# Reshaping a minibinder against a Bacillaceae DUF1643 protein

One aspartate stood out on the target, a DUF1643 domain-containing protein from Bacillaceae. Set in a loop beside a hydrophobic patch, it met two lysines and a phenylalanine of the starting design, a 65-residue minibinder that engaged the site through two helices and their connecting loop.

Target sequence: MNVNVNKCIPYPAGCIVQNISPIGDVNKRYSLEVAIDSNTSIDKSMATVIMMNPSKATKICSDDTVNKVLRFFKKYKNIPIKKVTILNLFPYYETDSAELAKYVDNNDSNDLQENINRFENYINECDLIVLAWGDVPSGFSAKTHNEYVKKTMDIITAAQKKNVVYVFKDNRFAKNQIITQKQRPRHPNRITLDDLYKIQSYSFDRDLLKIKLT

Starting binder sequence: MSRKEGRLLTDEQIEEALQKLGEMKQKLKQQVKEENKNGKPTPEQQRILDIIFETKIFLYQYAQA

This is the structural model for those sequences.
Amino acid sequence: MNVNVNKCIPYPAGCIVQNISPIGDVNKRYSLEVAIDSNTSIDKSMATVIMMNPSKATKICSDDTVNKVLRFFKKYKNIPIKKVTILNLFPYYETDSAELAKYVDNNDSNDLQENINRFENYINECDLIVLAWGDVPSGFSAKTHNEYVKKTMDIITAAQKKNVVYVFKDNRFAKNQIITQKQRPRHPNRITLDDLYKIQSYSFDRDLLKIKLT
Amino acid sequence: MSRKEGRLLTDEQIEEALQKLGEMKQKLKQQVKEENKNGKPTPEQQRILDIIFETKIFLYQYAQA
């Protein structure tokens, strides 16, 4: 029984969904574009945030994760942001990691390929990128997670955007804890969103991402 | 007294610089879109975009000091 399926959490005041793709799909979301600032007096930046998979947010109803990210950017003064695009390593609406793994393993590659194909345009057009997909969740293939992390980072490198890559910072953590011990950017739900921290560089040890912080 | 008094740049000068940097960004992005074969900046164009972005961050932080 899922009595909360129809609960609608509003987007924060002043946030306007400009696009969601696909439109009206109950099973997947490739991209969510949200305008967060109506003030047009100065040029402001566009951020692309890349997480693990969508939770619940649609065009009309948000979720707690999306709102936490949007509220962070609405108040963040160090880099004023006018638009946030949310992408995901995997496009499926699913909160259970073992079920998500089944969708990824059993779904034809068209959804996964269509998802990753959309990254290029958003990454090319944005001013900064925030990595936020977290550790490999329980019941999910580390090999598959690493594969799509690598595809994502290869797109960022090909777009020449490696100098504008950030992670969320929780001020409770020392520098060496800003990312996880497994070299993963922390997911917004696991931390307080206090700041953005710039990635100095990244590389791969075989299929494992290694992040160097500034 | 305002903590902005005695700064090298006034709020008006900072806003003017940010507007000019925004215009430079848009002009370069438009040039990339119209003139580059694949619609992507060359390494030199990307370096300029990076410098514009870093300068805007500096100015935003300076304005908050």
């Amino acid at each position: 029984m899922n009595v909360n399926v129809n609960k609608c959490i509003p987007y924060p005041a002043g946030c306007i969904v400009q696009n969601i793709s696909p439109i009206g799909d109950v099973n997947k979301r490739y991209s969510l574009e949200v305008a967060i600032d109506s003030n047009t007096s100065i040029d402001k930046s566009m951020a692309t945030v890349i997480m693990m998979n969508p939770s619940k947010a649609t065009k009309i109803c948000s979720d707690d994760t999306v709102n936490k990210v949007l509220r962070f950017f609405k108040k963040y003064k160090n880099i004023p942001i006018k638009k946030v695009t949310i992408l995901n390593l995997f496009p499926y609406y699913e909160t259970d990691s073992a079920e998500l793994a089944k969708y990824v393993d059993n779904n034809d590659s068209n959804d996964l390929q269509e998802n990753i194909n959309r990254f290029e345009n958003y990454i090319n057009e944005c001013d900064l990128i925030v990595l936020a997909w977290g550790d490999v969740p329980s019941g999910f293939s580390a090999k598959t997670h690493n594969e799509y992390v690598k595809k994502t980072m290869d797109i960022i490198t090909a777009a020449q955007k490696k100098n504008v890559v950030y992670v969320f910072k929780d001020n409770r953590f020392a520098k060496n804890q800003i990312i996880t011990q497994k070299q993963r950017p922390r997911h917004p739900n696991r931390i307080t969103l206090d700041d953005l921290y710039k990635i100095q560089s990244y590389s791969f040890d075989r299929d494992l991402l290694k992040i160097k912080l500034t | 007294m305002s903590r902005k008094e005695g700064r090298l740049l006034t709020d008006e000068q900072i806003e003017e610089a940010l507007q000019k940097l925004g215009e430079m960004k848009q002009k370069l992005k438009q040039q990339v879109k119209e003139e580059n074969k694949n619609g992507k900046p060359t390494p030199e164009q990307q370096r300029i975009l990076d410098i514009i972005f870093e300068t805007k961050i500096f100015l935003y932080q300076y304005a908050q000091a």

All structures and changes in binding described here were predicted, not measured. Each step made replacements in the best design so far and was judged against it.

## Step 1: K40E + E54N

The binder's loop residue Lys40 formed a salt bridge with target Glu120, and Glu54 in helix 2 formed another with target Lys198. The variant underperformed badly in silico, and no reliable pose emerged. Reversing one charge and removing the other probably cost both attractions, though their effects could not be separated.

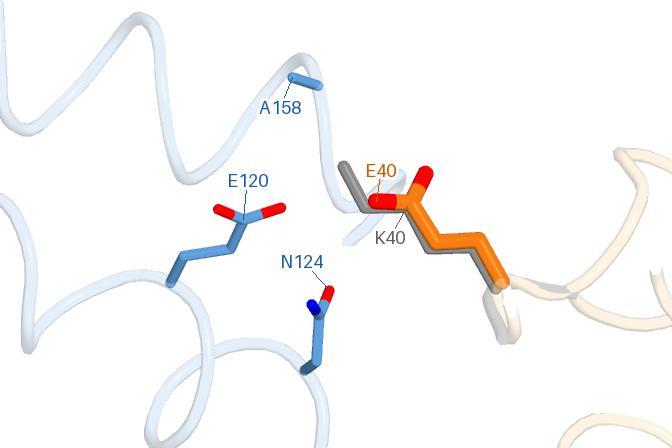
K40E near target Glu120, Asn124 and Ala158, with the variant laid onto the earlier pose (old side chain gray, new orange, target blue). In every panel, a dashed line is a polar contact in that particular model; only those that persist from model to model count as bonds in the text.

## Step 2: P41S + Y60V

The backbone of binder Pro41, in the loop, hydrogen-bonded to target Gln160, while Tyr60 in helix 2 rested on target Pro80. This pair was predicted to boost binding and was carried forward. Ser41 made no lasting contact, and Val60 lay against target Asn78 and Pro80. A more flexible loop may have helped, but neither replacement was tested alone.

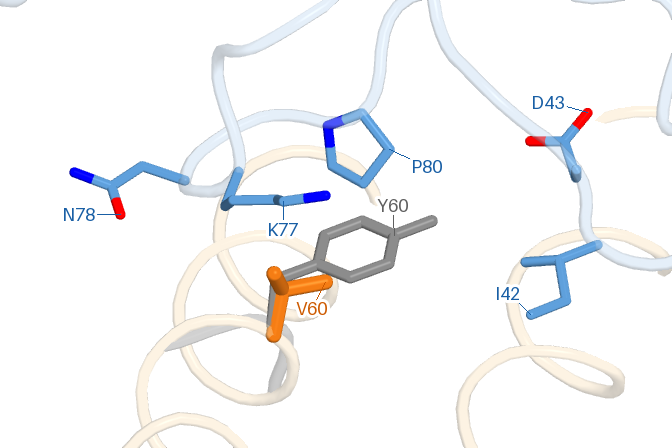
Y60V beside target Asn78 and Pro80.

## Step 3: N38G + V60Y

Binder Asn38, in the loop, had no regular partner, and Val60 touched target Asn78 and Pro80. Predicted binding was essentially unchanged, so the step 2 design stayed. Gly38 remained unengaged, while Tyr60 met target Ile42 and Pro80 and hydrogen-bonded to the backbone of Asp43. An extra hydrogen bond thus did not guarantee an advantage.

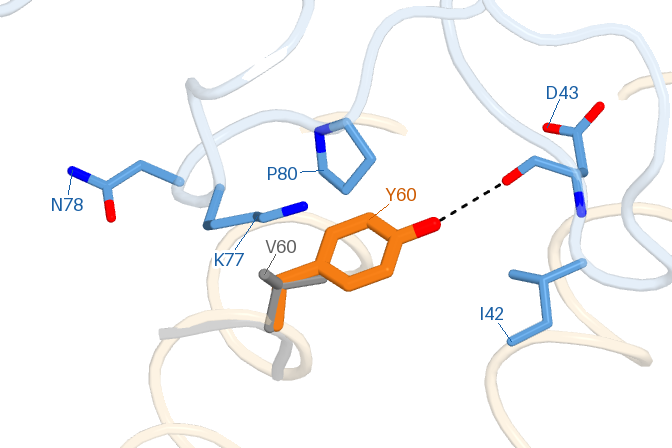
V60Y among target Ile42, Asp43, Asn78 and Pro80.

## Step 4: F53M + I57Y

In binder helix 2, Phe53 covered target Ile79, Asp127, Leu128, Val164 and Tyr166, and Ile57 also pressed on Ile79. The replacements were predicted to diminish binding sharply. The binder could no longer be placed with confidence, perhaps because a flexible methionine and a bulky tyrosine, one turn apart, together fitted the hydrophobic patch poorly.

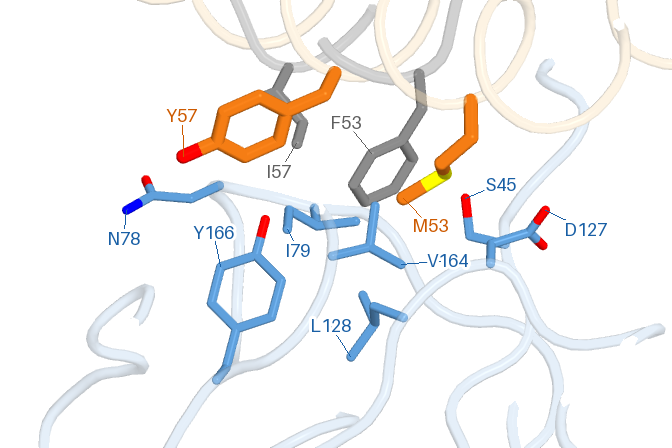
F53M + I57Y with target Ile79, Leu128, Val164 and Tyr166.

## Step 5: K25R + F53L

Lys25 in binder helix 1 bridged target Asp43 and Asp127 and hydrogen-bonded to the backbone of Lys44; Phe53 occupied the patch. In silico the variant roughly matched the best design so far and was not kept. Arg25 preserved those bonds and added one to target Ser45, but Leu53 only grazed the patch. Other contacts lapsed, including binder Lys40's salt bridge, so gains and losses may have cancelled.

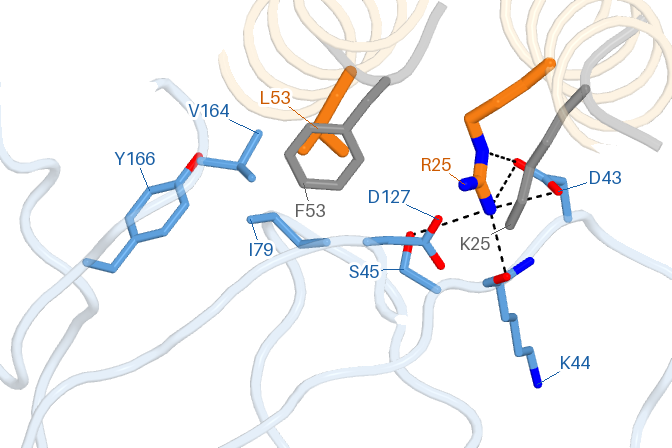
K25R + F53L with target Asp43, Ser45, Ile79, Asp127 and Val164.

## Step 6: Q26N + P43N

Binder Gln26, in helix 1, hydrogen-bonded to target Asp43, and binder Pro43, early in helix 2, leaned on target Gln160. The result underperformed by a wide margin in silico. The shorter Asn26 scarcely reached its partner, and binder Lys40 lost its salt bridge, although Asn43 touched and hydrogen-bonded to Gln160. Reduced reach or the loss of proline's rigidity could have been responsible.

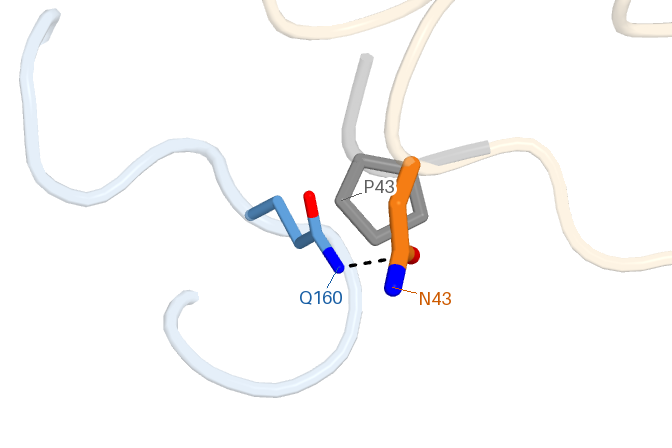
P43N next to target Gln160.

## Step 7: I57V + V60P

Binder Ile57 contacted target Ile79, and Val60 contacted target Asn78 and Pro80. Binding was predicted to diminish greatly, with no trustworthy pose. Proline lacks the amide hydrogen needed within a helix and may have distorted helix 2, while the smaller Val57 offered less hydrophobic surface.

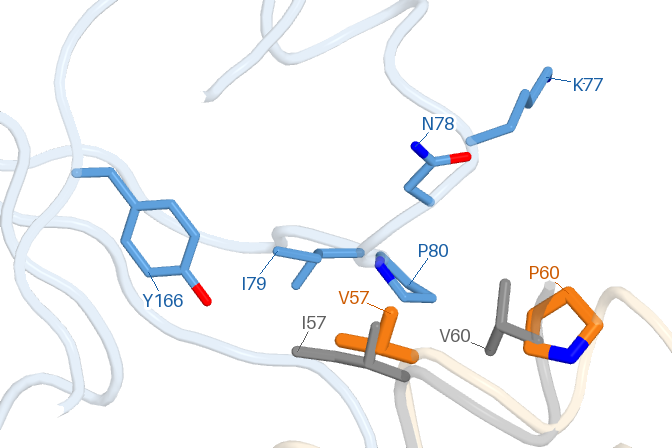
I57V + V60P near target Asn78, Ile79 and Pro80.

## Step 8: K25F + Q64A

Binder Lys25 paired with target Asp43 and Asp127, while Gln64, late in helix 2, touched target Lys77 and hydrogen-bonded to its backbone. Modelled binding held about level, and the step 2 design remained. Phe25 lay on Asp127 and Ala64 found no partner. Several other polar contacts vanished, but binder Asn38 and Lys40 gained hydrogen bonds to target Asn124 and Ala158, possibly compensating.

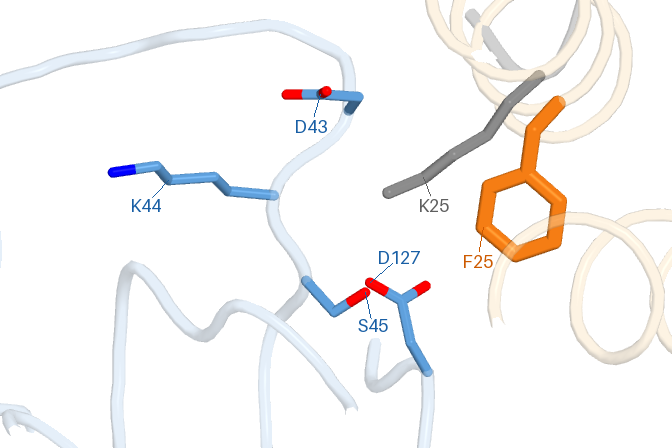
K25F near target Asp43 and Asp127.

## Step 9: Q61E + Q64I

In helix 2, binder Gln61 rested against target Asn78, and Gln64 held the backbone of target Lys77. This variant underperformed in silico. Glu61 lost steady contact, and Ile64 merely brushed Lys77 and Asn78. An isoleucine side chain cannot hydrogen-bond, which may have helped loosen this end of the helix.

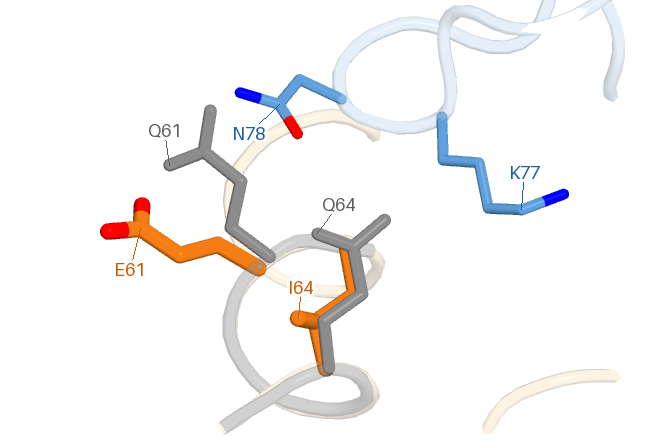
Q61E + Q64I beside target Lys77 and Asn78.

## Step 10: Q26S + F53L

Binder Gln26 bonded to target Asp43, and Phe53 spanned the hydrophobic patch. Together the replacements were predicted to diminish binding. Ser26 had no stable partner, Leu53 retained only target Val164, and binder Lys40 and Gln64 lost contacts. Since leucine had been tolerated in step 5 and shortening Gln26 had also accompanied a setback in step 6, suspicion fell on Ser26, without proof.

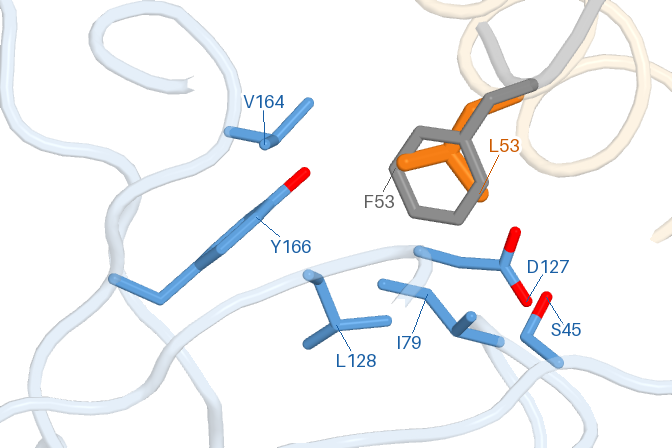
F53L with target Ile79, Leu128, Val164 and Tyr166.

## Step 11: K29Y + P43T

Binder Lys29, in helix 1, formed a salt bridge with target Asp127 and bonded to the backbone of Glu125; binder Pro43 touched target Gln160. In silico the pair underperformed severely, leaving the pose uncertain. Tyrosine could not supply lysine's positive charge, a plausible cause, although losing the proline may also have mattered.

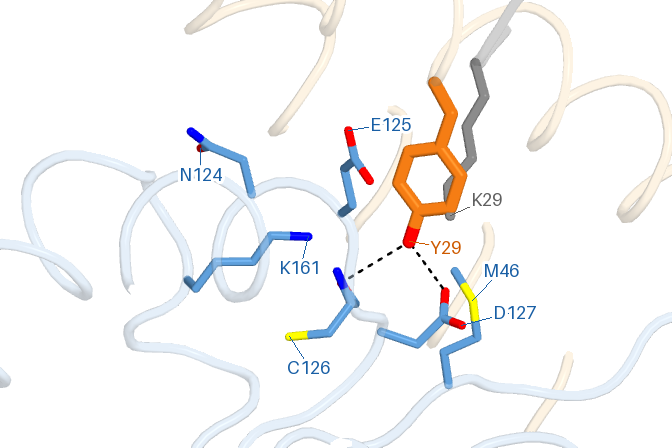
K29Y near target Glu125 and Asp127.

## Step 12: A17L + V60Y

Binder Ala17, in helix 1, had no persistent target contact, and Val60 sat on target Asn78 and Pro80. The variant outperformed the step 2 design in silico and became the best design so far. Leu17 remained unengaged, and Tyr60 rested on Pro80. Elsewhere, binder Asn38 and Lys40 engaged target Asn124, and Gln64 bonded to target Asn78. Because restoring tyrosine brought no gain in step 3, Leu17 may have helped indirectly, perhaps through packing within the binder.

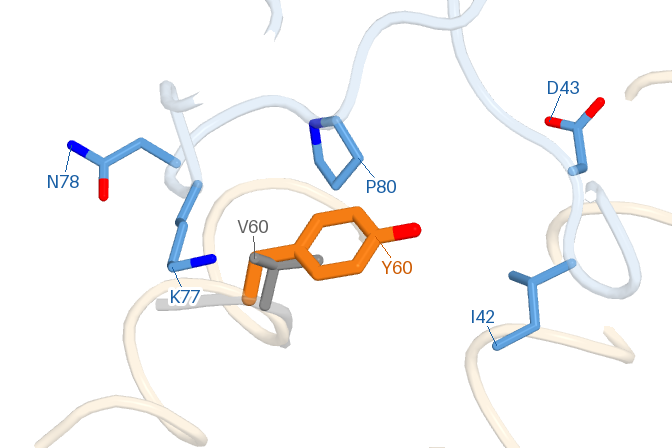
V60Y near target Asn78 and Pro80.

## Step 13: F53L + Q61I

Binder Phe53 still covered the patch, whereas Gln61 now only skimmed target Asn78. These replacements were predicted to boost binding, and both were kept. Leu53 nestled against target Ile79, Leu128 and Val164, and Ile61 against Asn78. Binder Lys56 and Tyr60 gained packing on Ile79, and Tyr60 on Asn78 too. Helix 2 seemingly settled more snugly; given steps 5 and 10, leucine's value probably depended on the surrounding sequence.

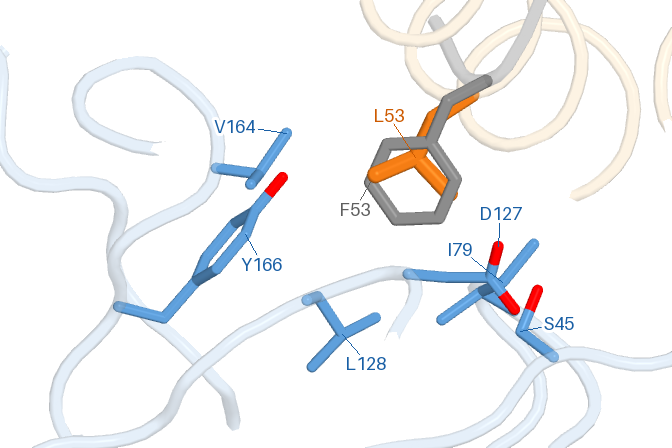
F53L facing target Ile79, Leu128 and Val164.

## Step 14: K40R + P43D

Binder Lys40 lay against target Asn124, and binder Pro43 against target Gln160. The variant underperformed the step 13 design in silico. Arg40 made no lasting contact, and binder Asn38 lost its bond to Asn124. The new aspartate hydrogen-bonded to Gln160, and binder Asp50 to target Asn163, apparently too little to offset the lost loop contacts or proline.

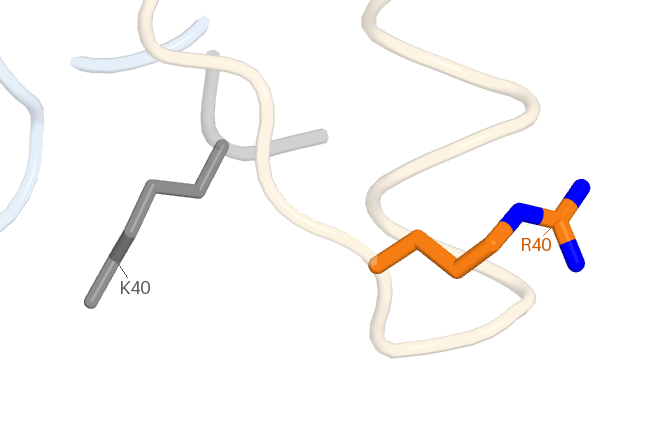
K40R, with the old binder laid onto the new pose and no target residue near enough to draw.

## Step 15: K40Y + K56T

Binder Lys40 touched target Asn124, while Lys56 in helix 2 paired with target Asp43 and lay along Ile79. The change was predicted to diminish binding steeply. Tyr40 hydrogen-bonded to target Glu120 and also met Asn124 and Ala158, but Thr56 hardly reached Asp43. Binder Lys25 shifted its packing to target Asp127, and binder Asn38 and Tyr60 lost contacts. Removing the charge and length of Lys56 probably hurt, though tyrosine may also have disturbed the loop.

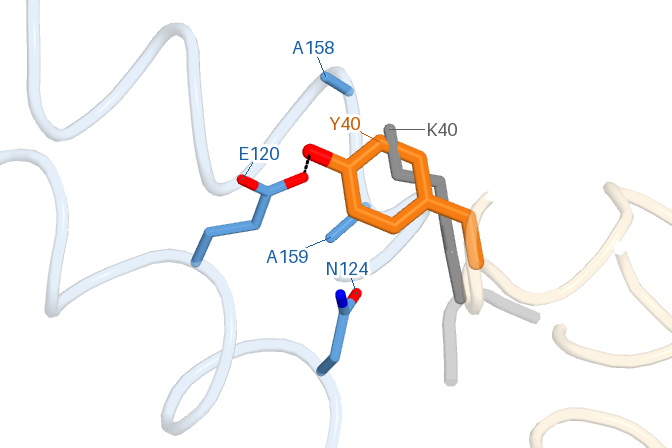
K40Y among target Glu120, Asn124, Ala158 and Ala159.

## The resulting design

The best design overall came from step 13. It carried A17L + P41S + F53L + Q61I, with position 60 back to tyrosine, and far outperformed the start in silico, with a confidently modelled interface.

Final binder sequence: MSRKEGRLLTDEQIEELLQKLGEMKQKLKQQVKEENKNGKSTPEQQRILDIILETKIFLYIYAQA

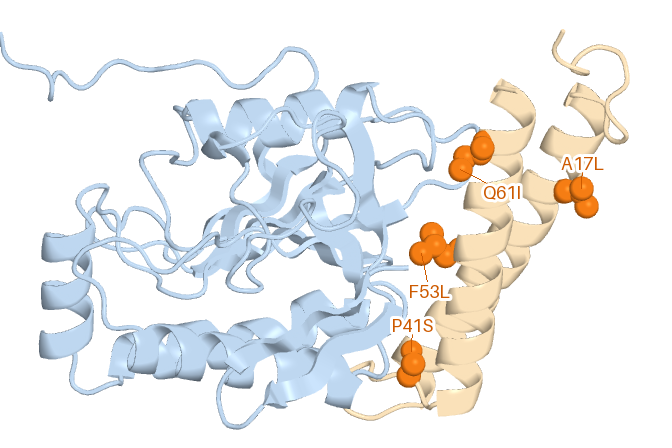
The final complex, with the target pale blue, the binder pale orange and side chains that differ from the start as orange spheres.

## What this target wanted

Replacements came in pairs, so preferences at single positions remained inferences. The predictions favored hydrophobic side chains along binder helix 2: Leu53 or Phe53 on the target's Ile79, Leu128 and Val164 patch, Ile57 beside it, and Tyr60 and Ile61 along the target's Asn78 to Pro80 loop. Valine also served at position 60.

Around this core, they favored long polar side chains. Binder Lys29 and Lys56 faced target Asp127 and Asp43, Glu54 faced target Lys198, and Gln26 and Gln64 reached target Asp43 and Lys77. Binder position 25 was more tolerant, and Leu17 and Ser41 accompanied gains without steady target contact.

The predictions disfavored pairs that shortened binder Gln26, removed the charge at 29, 54 or 56, replaced Lys40, Pro43 or Ile57, or put proline at 60, even where new hydrogen bonds appeared.